# Mutations in an antibody Fv against a lipoyl domain

The antibody covers an exposed strand and neighbouring loops of a lipoyl domain-containing protein from Hyphomicrobiales. Changes in binding, like the structures, are computed predictions that no measurement has confirmed.

Target: MQTPVVLQTLGNDIEEAEVNEWLKSEGDWVTQGEVLILIATPKVSLEVEAPVTGRLVKICASAGELAAVGSTLGIIES

Starting design: VH: EVQLVESGGGVVQPGRSLRLSCAASGFTFSDSYSHWVRQAPGKGLEWVAVITHDGNRQYYADSVKGRFTISRDNSKSTLYLQMNNLRAEDTAVYYCARMLIYKEGLIYHVTLYFDYWGQGTLVTVSS VL: QSVLTQPPSVSAAPGQKVTISCSGSSSNIGKYTVSWYQQLPGTAPKLLIYDDDERFSGIPDRFSGSKSGTSATLGITGLQTGDEADYYCGTHDASLGQYVFGGGTKLTVL

Predicted structure:
């Protein structure tokens, strides 16, 4: 079963954010609730948690890239 | 009311160690990143260290890396700073300060400003 | 050796207006919002302005913030003797990966 890690709405008409760092690599095992990604807007730093336990099989938005709200940042296979 | 109260300051000789505490009340301590900021007498503010709300990640200013360790105990609503191998230039008032977090869905939002500060504790490193 | 540059001091008479500048770079002010802190003599800093131009709770509208490019400005109108304090700008810096403060500005009300 593959579960997308989605950049959820950020409020305040914010449409995108910069991916600062992935704390895990492709192939790593992750636990539900574990922080996977640090992202930022000009106003806030953001921590994105794993939605499920499984293996991070794909990073879709790499560090340094802008990601749109609603887009998939990565994929977890459980 | 939100309160942050530092303690543990004092006069110590160079090379010695000191542990500071910051007691938090009036809010859920685990809903914040906790920081130490210091101010040498007559000087400006210098950021020292941060620890994330869950305690899992810590970051330090270059001037203190390898000598200072930030930690927290969320069950006691307390932030700590272990300061080893103290130097004269570490003499300062040490403040704890908070950055609030908000969780929406699976995302923690961390504000990028210090909304509340403690009153500080003085550390003097002198021979 | 502050990453953010502020004038060391400013002064003006009661009732007048003053501005305090904060000069940074594309890695800090150009990328993240700026906050301003007031430190009254013998006290801890307190938040005045966040998100470039938003007043914190209880801060009178005589205090205002603005940003253009890589510079930020704190404005104070209707100066009062109780406004004598040190004022600091602060923001995150992407190159250093940490929060940074300006060197501070001492405001004297003459």
């Amino acid at each position: 079963m593959q579960t997308p890690v989605v950049l959820q709405t950020l409020g305040n008409d914010i449409e995108e954010a910069e991916v600062n760092e992935w704390l895990k690599s492709e192939g790593d095992w992750v636990t539900q609730g574990e922080v996977l990604i640090l992202i930022a807007t000009p106003k806030v730093s953001l921590e994105v948690e794993a939605p499920v336990t499984g293996r991070l099989v794909k990073i879709c938005a790499s560090a340094g890239e802008l990601a749109a709200v609603g887009s998939t940042l990565g994929i977890i296979e459980s | 009311e939100v309160q942050l109260v530092e303690s543990g300051g004092g006069v110590v000789q160079p090379g010695r160690s000191l542990r500071l505490s910051c007691a938090a009340s009036g809010f859920t301590f685990s809903d914040s990143y906790s920081h130490w900021v210091r101010q040498a007498p007559g000087k400006g503010l210098e950021w020292v260290a941060v620890i994330t709300h869950d305690g899992n990640r810590q970051y330090y200013a270059d001037s203190v890396k390898g000598r200072f360790t930030i930690s927290r105990d969320n069950s006691k609503s307390t932030l700590y700073l272990q300061m080893n191998n103290l130097r004269a230039e570490d003499t300062a008032v040490y403040y704890c300060a908070r950055m609030l977090i908000y969780k929406e869905g699976l995302i923690y939002h961390v504000t990028l400003y210090f909304d509340y500060w403690g009153q500080g504790t003085l550390v003097t490193v002198s021979s | 050796q502050s990453v953010l540059t502020q004038p060391p001091s400013v002064s003006a008479a009661p009732g007048q207006k003053v501005t305090i500048s904060c000069s940074g770079s594309s890695s800090n002010i150009g990328k993240y919002t700026v906050s301003w802190y007031q430190q009254l003599p013998g006290t801890a800093p307190k938040l005045l302005i966040y998100d470039d131009d938003e007043r914190f709770s209880g801060i009178p509208d005589r205090f205002s913030g603005s940003k253009s490019g890589t510079s930020a400005t704190l404005g104070i109108t209707g100066l009062q003797t109780g406004d004598e304090a040190d004022y600091y700008c602060g923001t995150h810096d992407a190159s250093l990966g940490q929060y940074v403060f300006g060197g501070g500005t001492k405001l004297t009300v003459l």

Numbering is sequential along each chain, and binder residues are marked heavy or light. Initially, heavy CDR-H3 pairs backbone to backbone with target Ser45, Glu47 and Glu49, while the light chain meets target Glu18, Pro42 and Lys43. Each step mutates the best design so far, the incumbent, and is compared with it.

## Step 1: heavy L106N, light Y32F

Heavy L106N and light Y32F are together predicted to improve binding and are kept. In CDR-H3, Asn106 gives up leucine's packing on target Pro51 but adds hydrogen bonds to target Gln8 and the Glu49 backbone, polar partners suited to an amide. Light Phe32 packs on target Pro42 as tyrosine did. This step cannot separate their contributions.

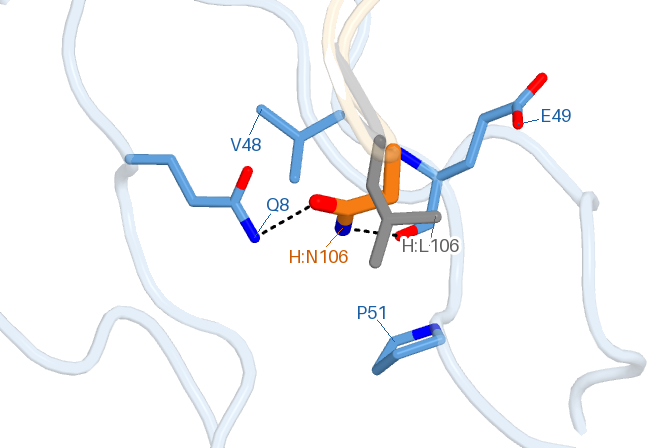
Heavy L106N near target Gln8, Val48, Glu49 and Pro51, with the old side chain gray, the new orange and target residues blue. Each close-up shows one of several predicted models, with close polar atoms joined by dashes; the text goes by what most predictions agree on, which may be fewer bonds.

## Step 2: heavy R57I, heavy N106R, light D51Y

Heavy R57I and N106R with light D51Y are predicted to impair binding severely and are discarded. No reliable complex emerges, so the new contacts are unknown. The mutations remove heavy Arg57's salt bridge to target Glu47, the heavy Asn106 amide, and light Asp51 beside target Lys43; any could matter.

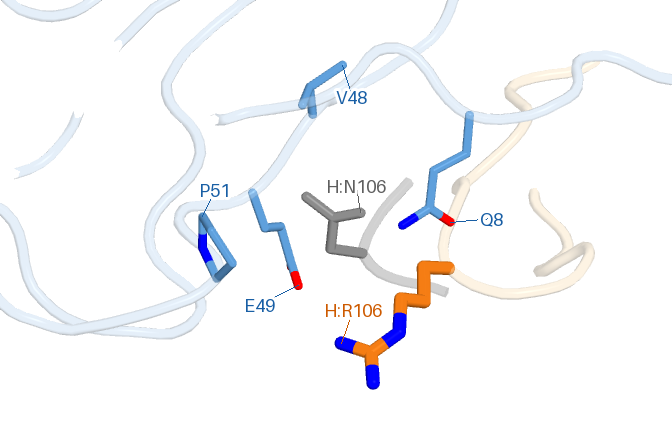
Heavy N106R, laid onto the incumbent's pose, with target Gln8, Val48, Glu49 and Pro51.

## Step 3: light H92M

Light H92M, in CDR-L3, is predicted to improve binding and joins the incumbent. Neither side chain consistently touches the target, so contacts leave the gain unexplained.

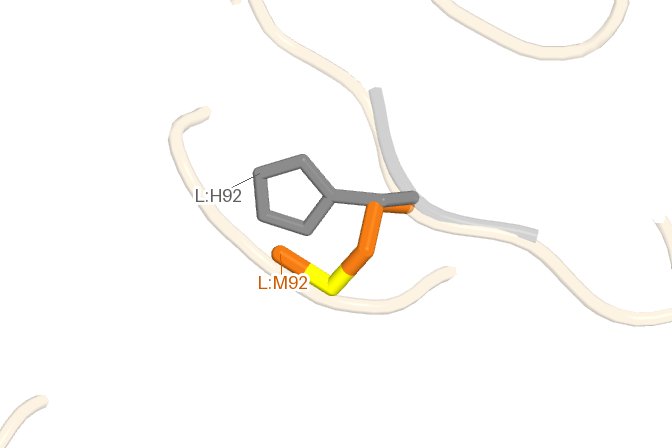
Light H92M, with no target residue close enough to draw.

## Step 4: heavy T111K

Heavy T111K is predicted to impair binding and is dropped. Both CDR-H3 side chains only graze target Lys43 and Val44. A positive charge near Lys43 may be unwelcome, or the loop may prefer a β-branched residue.

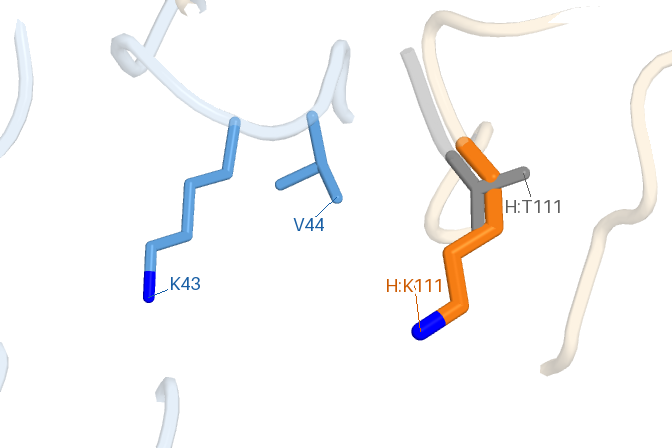
Heavy T111K beside target Lys43 and Val44.

## Step 5: heavy R57I, K103R and E104Q

Combining heavy R57I, K103R and E104Q is predicted to impair binding sharply, and the incumbent stays. In CDR-H2, Ile57 merely brushes target Leu23, losing arginine's salt bridge to target Glu47 and packing on Leu38. Heavy Arg103 preserves the salt bridge to target Glu49, and heavy position 104 remains peripheral. Losing Arg57 is the likeliest cause, though it is not isolated.

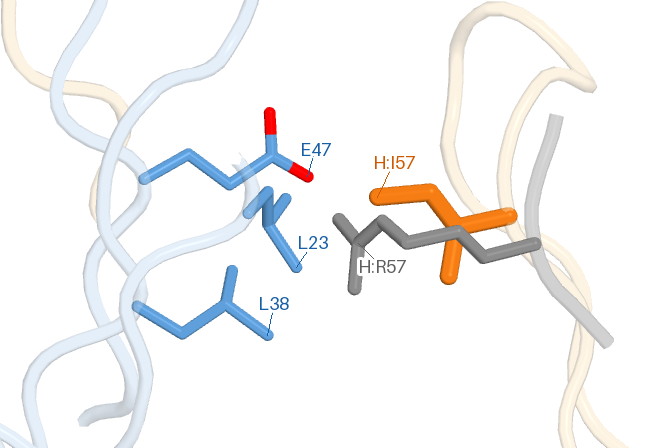
Heavy R57I with target Leu23, Leu38 and Glu47.

## Step 6: light Q98A

Light Q98A leaves predicted binding essentially unchanged and is not adopted. This CDR-L3 position makes no persistent target contact with either residue, so the amide appears dispensable.

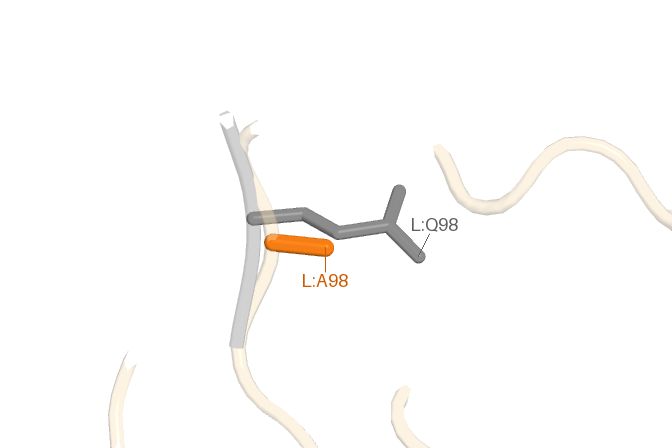
Light Q98A, with no target residue within drawing range.

## Step 7: heavy H53S

Heavy H53S, in CDR-H2, is predicted to impair binding and is set aside. Histidine lightly touches target Glu47, whereas serine makes no lasting contact, and heavy Tyr108 also stops packing on that glutamate. The ring may help organize the residues around it.

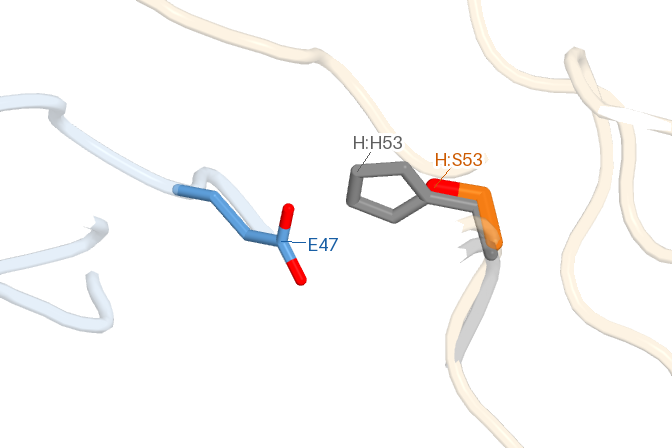
Heavy H53S near target Glu47.

## Step 8: heavy V110A

Heavy V110A is predicted to impair binding greatly and is rejected. Alanine retains both the backbone hydrogen bond and packing with target Ser45, so contacts do not explain the loss. Valine's β-branching favors an extended backbone and may steady the paired stretch of CDR-H3.

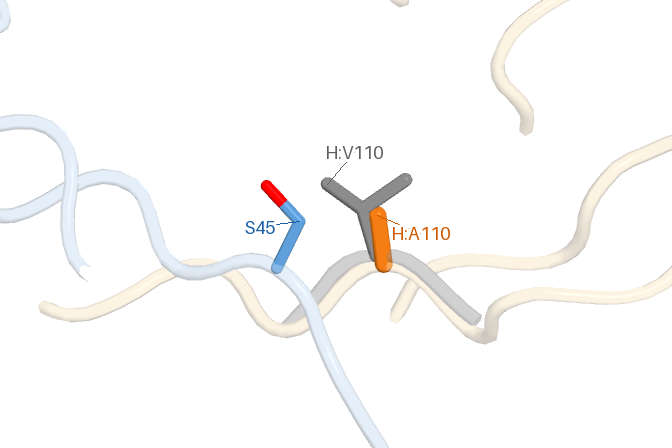
Heavy V110A against target Ser45.

## Step 9: heavy G105A, heavy N106S, light T33V

Heavy G105A and N106S with light T33V are predicted to impair binding and are not retained. Heavy Ala105 now packs on target Gln8, but heavy Ser106 keeps only the backbone pairing with target Glu49. Light Val33 lacks threonine's hydroxyl and loses a hydrogen bond to the target Pro42 backbone, while light Asp51 leaves target Lys43. The lost polar contacts plausibly outweigh the added packing.

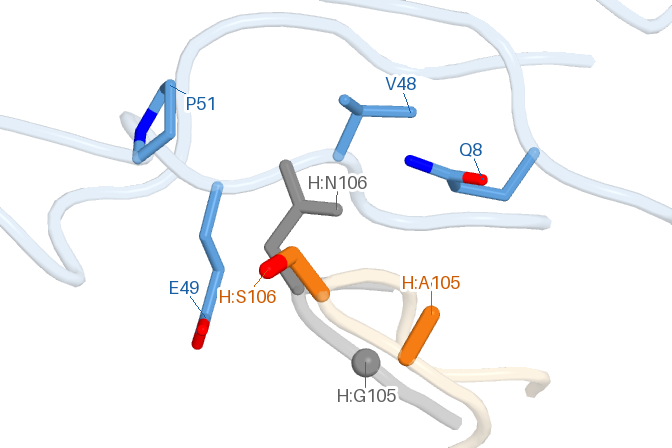
Heavy N106S and G105A with target Gln8, Val48, Glu49 and Pro51.

## Step 10: heavy I101V

Heavy I101V is predicted to improve binding and is carried forward. Neither residue steadily contacts the target. The smaller side chain might help CDR-H3 settle, but the interface offers no direct explanation.

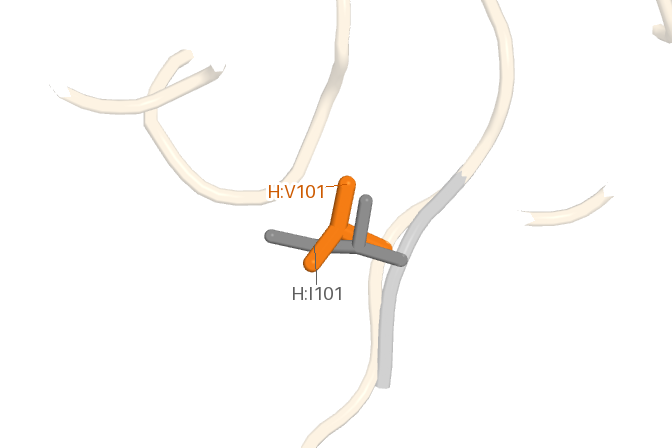
Heavy I101V, with no target residue near enough to show.

## Step 11: heavy K103Y

With heavy K103Y, binding is predicted to be impaired, and lysine stays. Tyrosine forfeits the salt bridge to target Glu49 and finds no stable replacement. Heavy Asn106 also loses its backbone bond to Glu49, suggesting that the charge helps secure this end of CDR-H3.

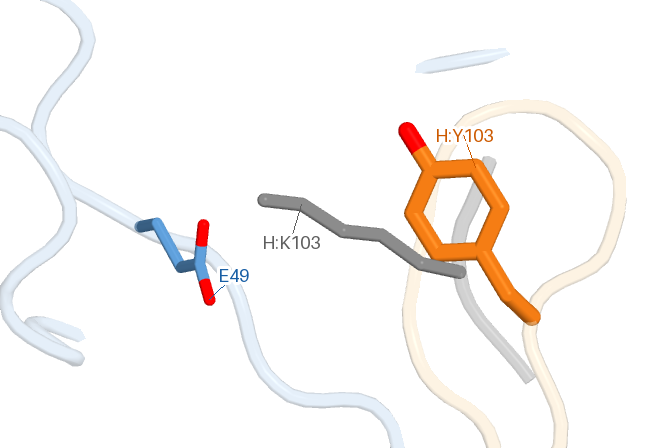
Heavy K103Y near target Glu49.

## Step 12: heavy K103H, light K31I, light D51Q

Heavy K103H with light K31I and D51Q is predicted to impair binding severely, leaving the incumbent in place. The variant cannot be positioned with confidence. It replaces the lysines that bridge to target Glu49 and Glu18 and the aspartate beside target Lys43. Weakened charge complementarity is a plausible collective cause.

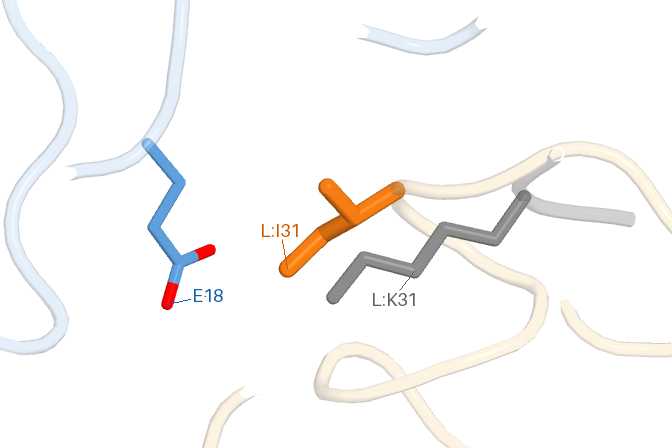
Light K31I near target Glu18.

## Step 13: heavy N106S and V110L

Heavy N106S and V110L are jointly predicted to impair binding greatly and are discarded. The modelled arrangement is too uncertain to assign contacts. Both positions previously paired with the target backbone, at Glu49 and Ser45 respectively. Leucine, like alanine, lacks β-branching, which fits a preference for valine, although Ser106 may contribute.

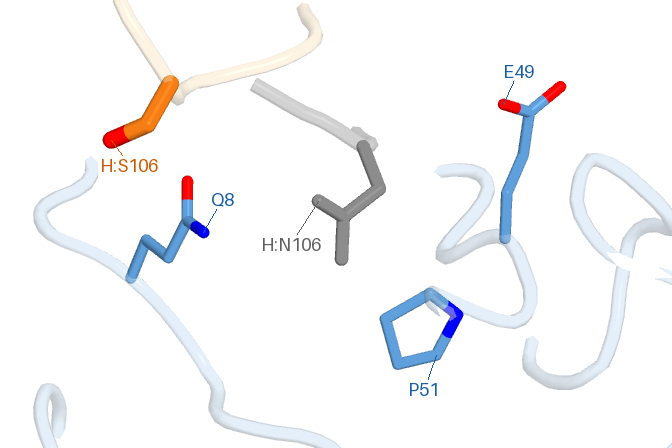
Heavy N106S, laid onto the incumbent's pose, with target Gln8, Glu49 and Pro51.

## Step 14: light T33E

Light T33E, in CDR-L1, is predicted to impair binding sharply and is dropped. Glutamate forms a salt bridge to target Lys43, as light Asp51 now does, but loses threonine's side-chain hydrogen bond to the target Pro42 backbone. Valine lost that bond too, suggesting that a short hydroxyl-bearing residue suits this loop better than extra charge.

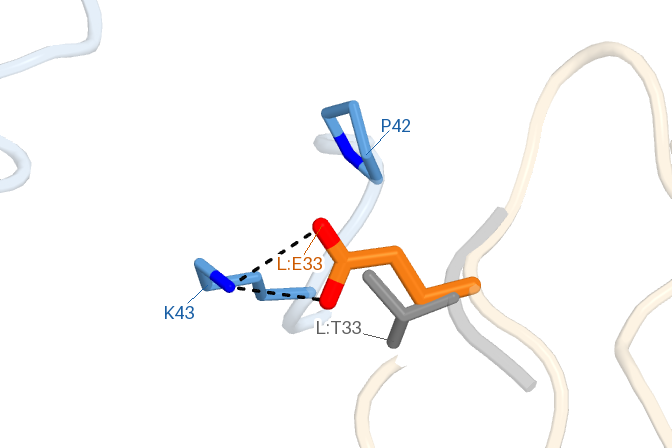
Light T33E with target Pro42 and Lys43.

## Step 15: light F32Y

The reversion light F32Y is predicted to make little difference to binding, and phenylalanine stays. Both rings pack on target Pro42. The hydroxyl's apparent neutrality suggests that heavy L106N supplied the gain in step 1.

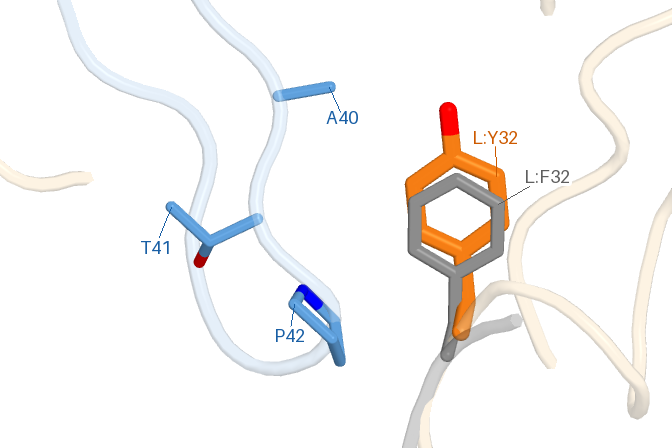
Light F32Y with target Ala40, Thr41 and Pro42.

## Step 16: heavy I107M, heavy Y108K, light F32T

Heavy I107M and Y108K with light F32T are predicted to improve binding, and all enter the incumbent. Flexible heavy Met107 keeps target Val48 and exchanges Leu46 for Gln8 and Leu10. Heavy Lys108 retains the backbone bond to target Glu47 and adds a salt bridge to Glu49, complementing this acidic strand. Heavy His53 now packs on target Glu47, while light Thr32 only skims target Pro42. No single mutation can be credited.

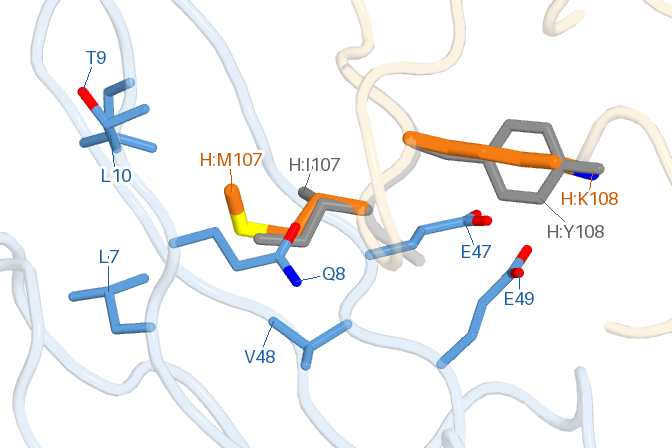
Heavy I107M and Y108K with target Leu7, Gln8, Thr9, Leu10, Glu47, Val48 and Glu49.

## Step 17: heavy G105T

Heavy G105T is predicted to impair binding greatly and is rejected. Threonine packs on target Gln8, which glycine scarcely touched, but heavy Asn106 loses its backbone hydrogen bond to that residue. CDR-H3 may need glycine's small size or backbone freedom here, consistent with the earlier alanine variant.

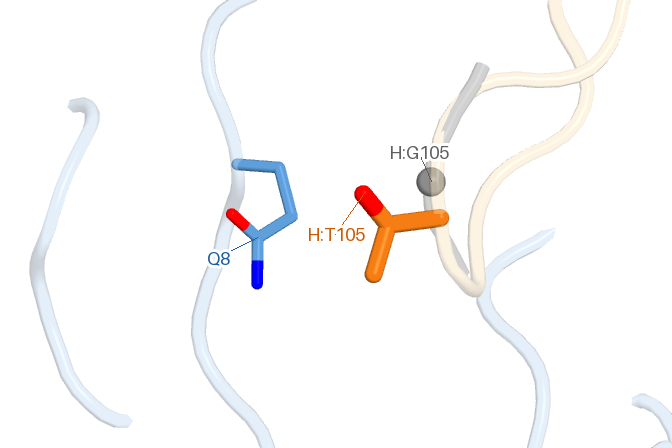
Heavy G105T beside target Gln8.

## Step 18: heavy Y33F

Heavy Y33F, in CDR-H1, has no appreciable predicted effect on binding, so tyrosine remains. Phenylalanine still packs on target Glu47 but cannot hydrogen-bond to it, and heavy Arg57 loses contact with target Leu23. The hydroxyl seems to add little, perhaps because Glu47 has other partners.

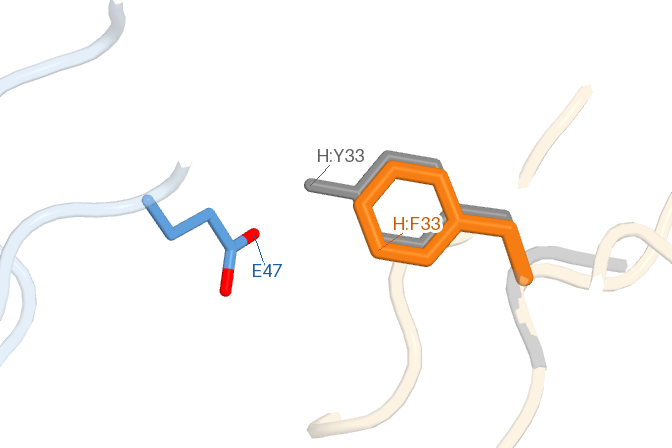
Heavy Y33F against target Glu47.

## The resulting design

The best design overall comes from step 16 and carries heavy I101V, L106N, I107M and Y108K with light Y32T and H92M. It is predicted to bind far better than the start, and its interface is modelled with confidence.

Final design: VH: EVQLVESGGGVVQPGRSLRLSCAASGFTFSDSYSHWVRQAPGKGLEWVAVITHDGNRQYYADSVKGRFTISRDNSKSTLYLQMNNLRAEDTAVYYCARMLVYKEGNMKHVTLYFDYWGQGTLVTVSS VL: QSVLTQPPSVSAAPGQKVTISCSGSSSNIGKTTVSWYQQLPGTAPKLLIYDDDERFSGIPDRFSGSKSGTSATLGITGLQTGDEADYYCGTMDASLGQYVFGGGTKLTVL

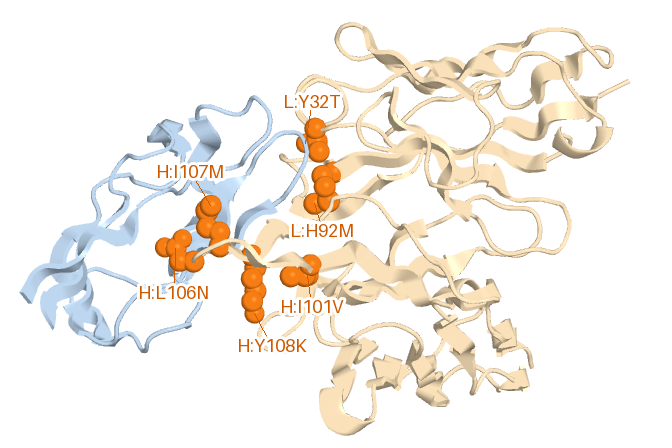
The whole final complex, with the target pale blue, the binder pale orange and side chains differing from the start as orange spheres.

## What this target wants from a binder

The predictions favor an extended CDR-H3 that pairs with the backbone of target Ser45, Glu47 and Glu49. Within the heavy chain, they favor glycine at 105, an amide at 106 for target Gln8, and valine at 110. Heavy Met107 against target Leu10 and Val48 also fits, though it was tested only in combination.

The target's glutamates are best met by positive side chains: heavy Arg57 for Glu47, heavy Lys108 for Glu49 and light Lys31 for Glu18, with support drawn from combined mutations. Heavy Lys103 is favored over tyrosine, although its salt bridge is absent from the final model. Rings at heavy 33 and 53 flank target Glu47, and the target's Pro42–Lys43 loop favors the hydroxyl of light Thr33. Light Met92 and heavy Val101 help predicted binding without steady target contact.

The predictions disfavor enlarging heavy Gly105, shrinking heavy His53 or Val110, placing lysine at heavy 111 or glutamate at light 33, and stripping charged partners from the target's glutamates. A new contact is a poor guide when it displaces an existing hydrogen bond.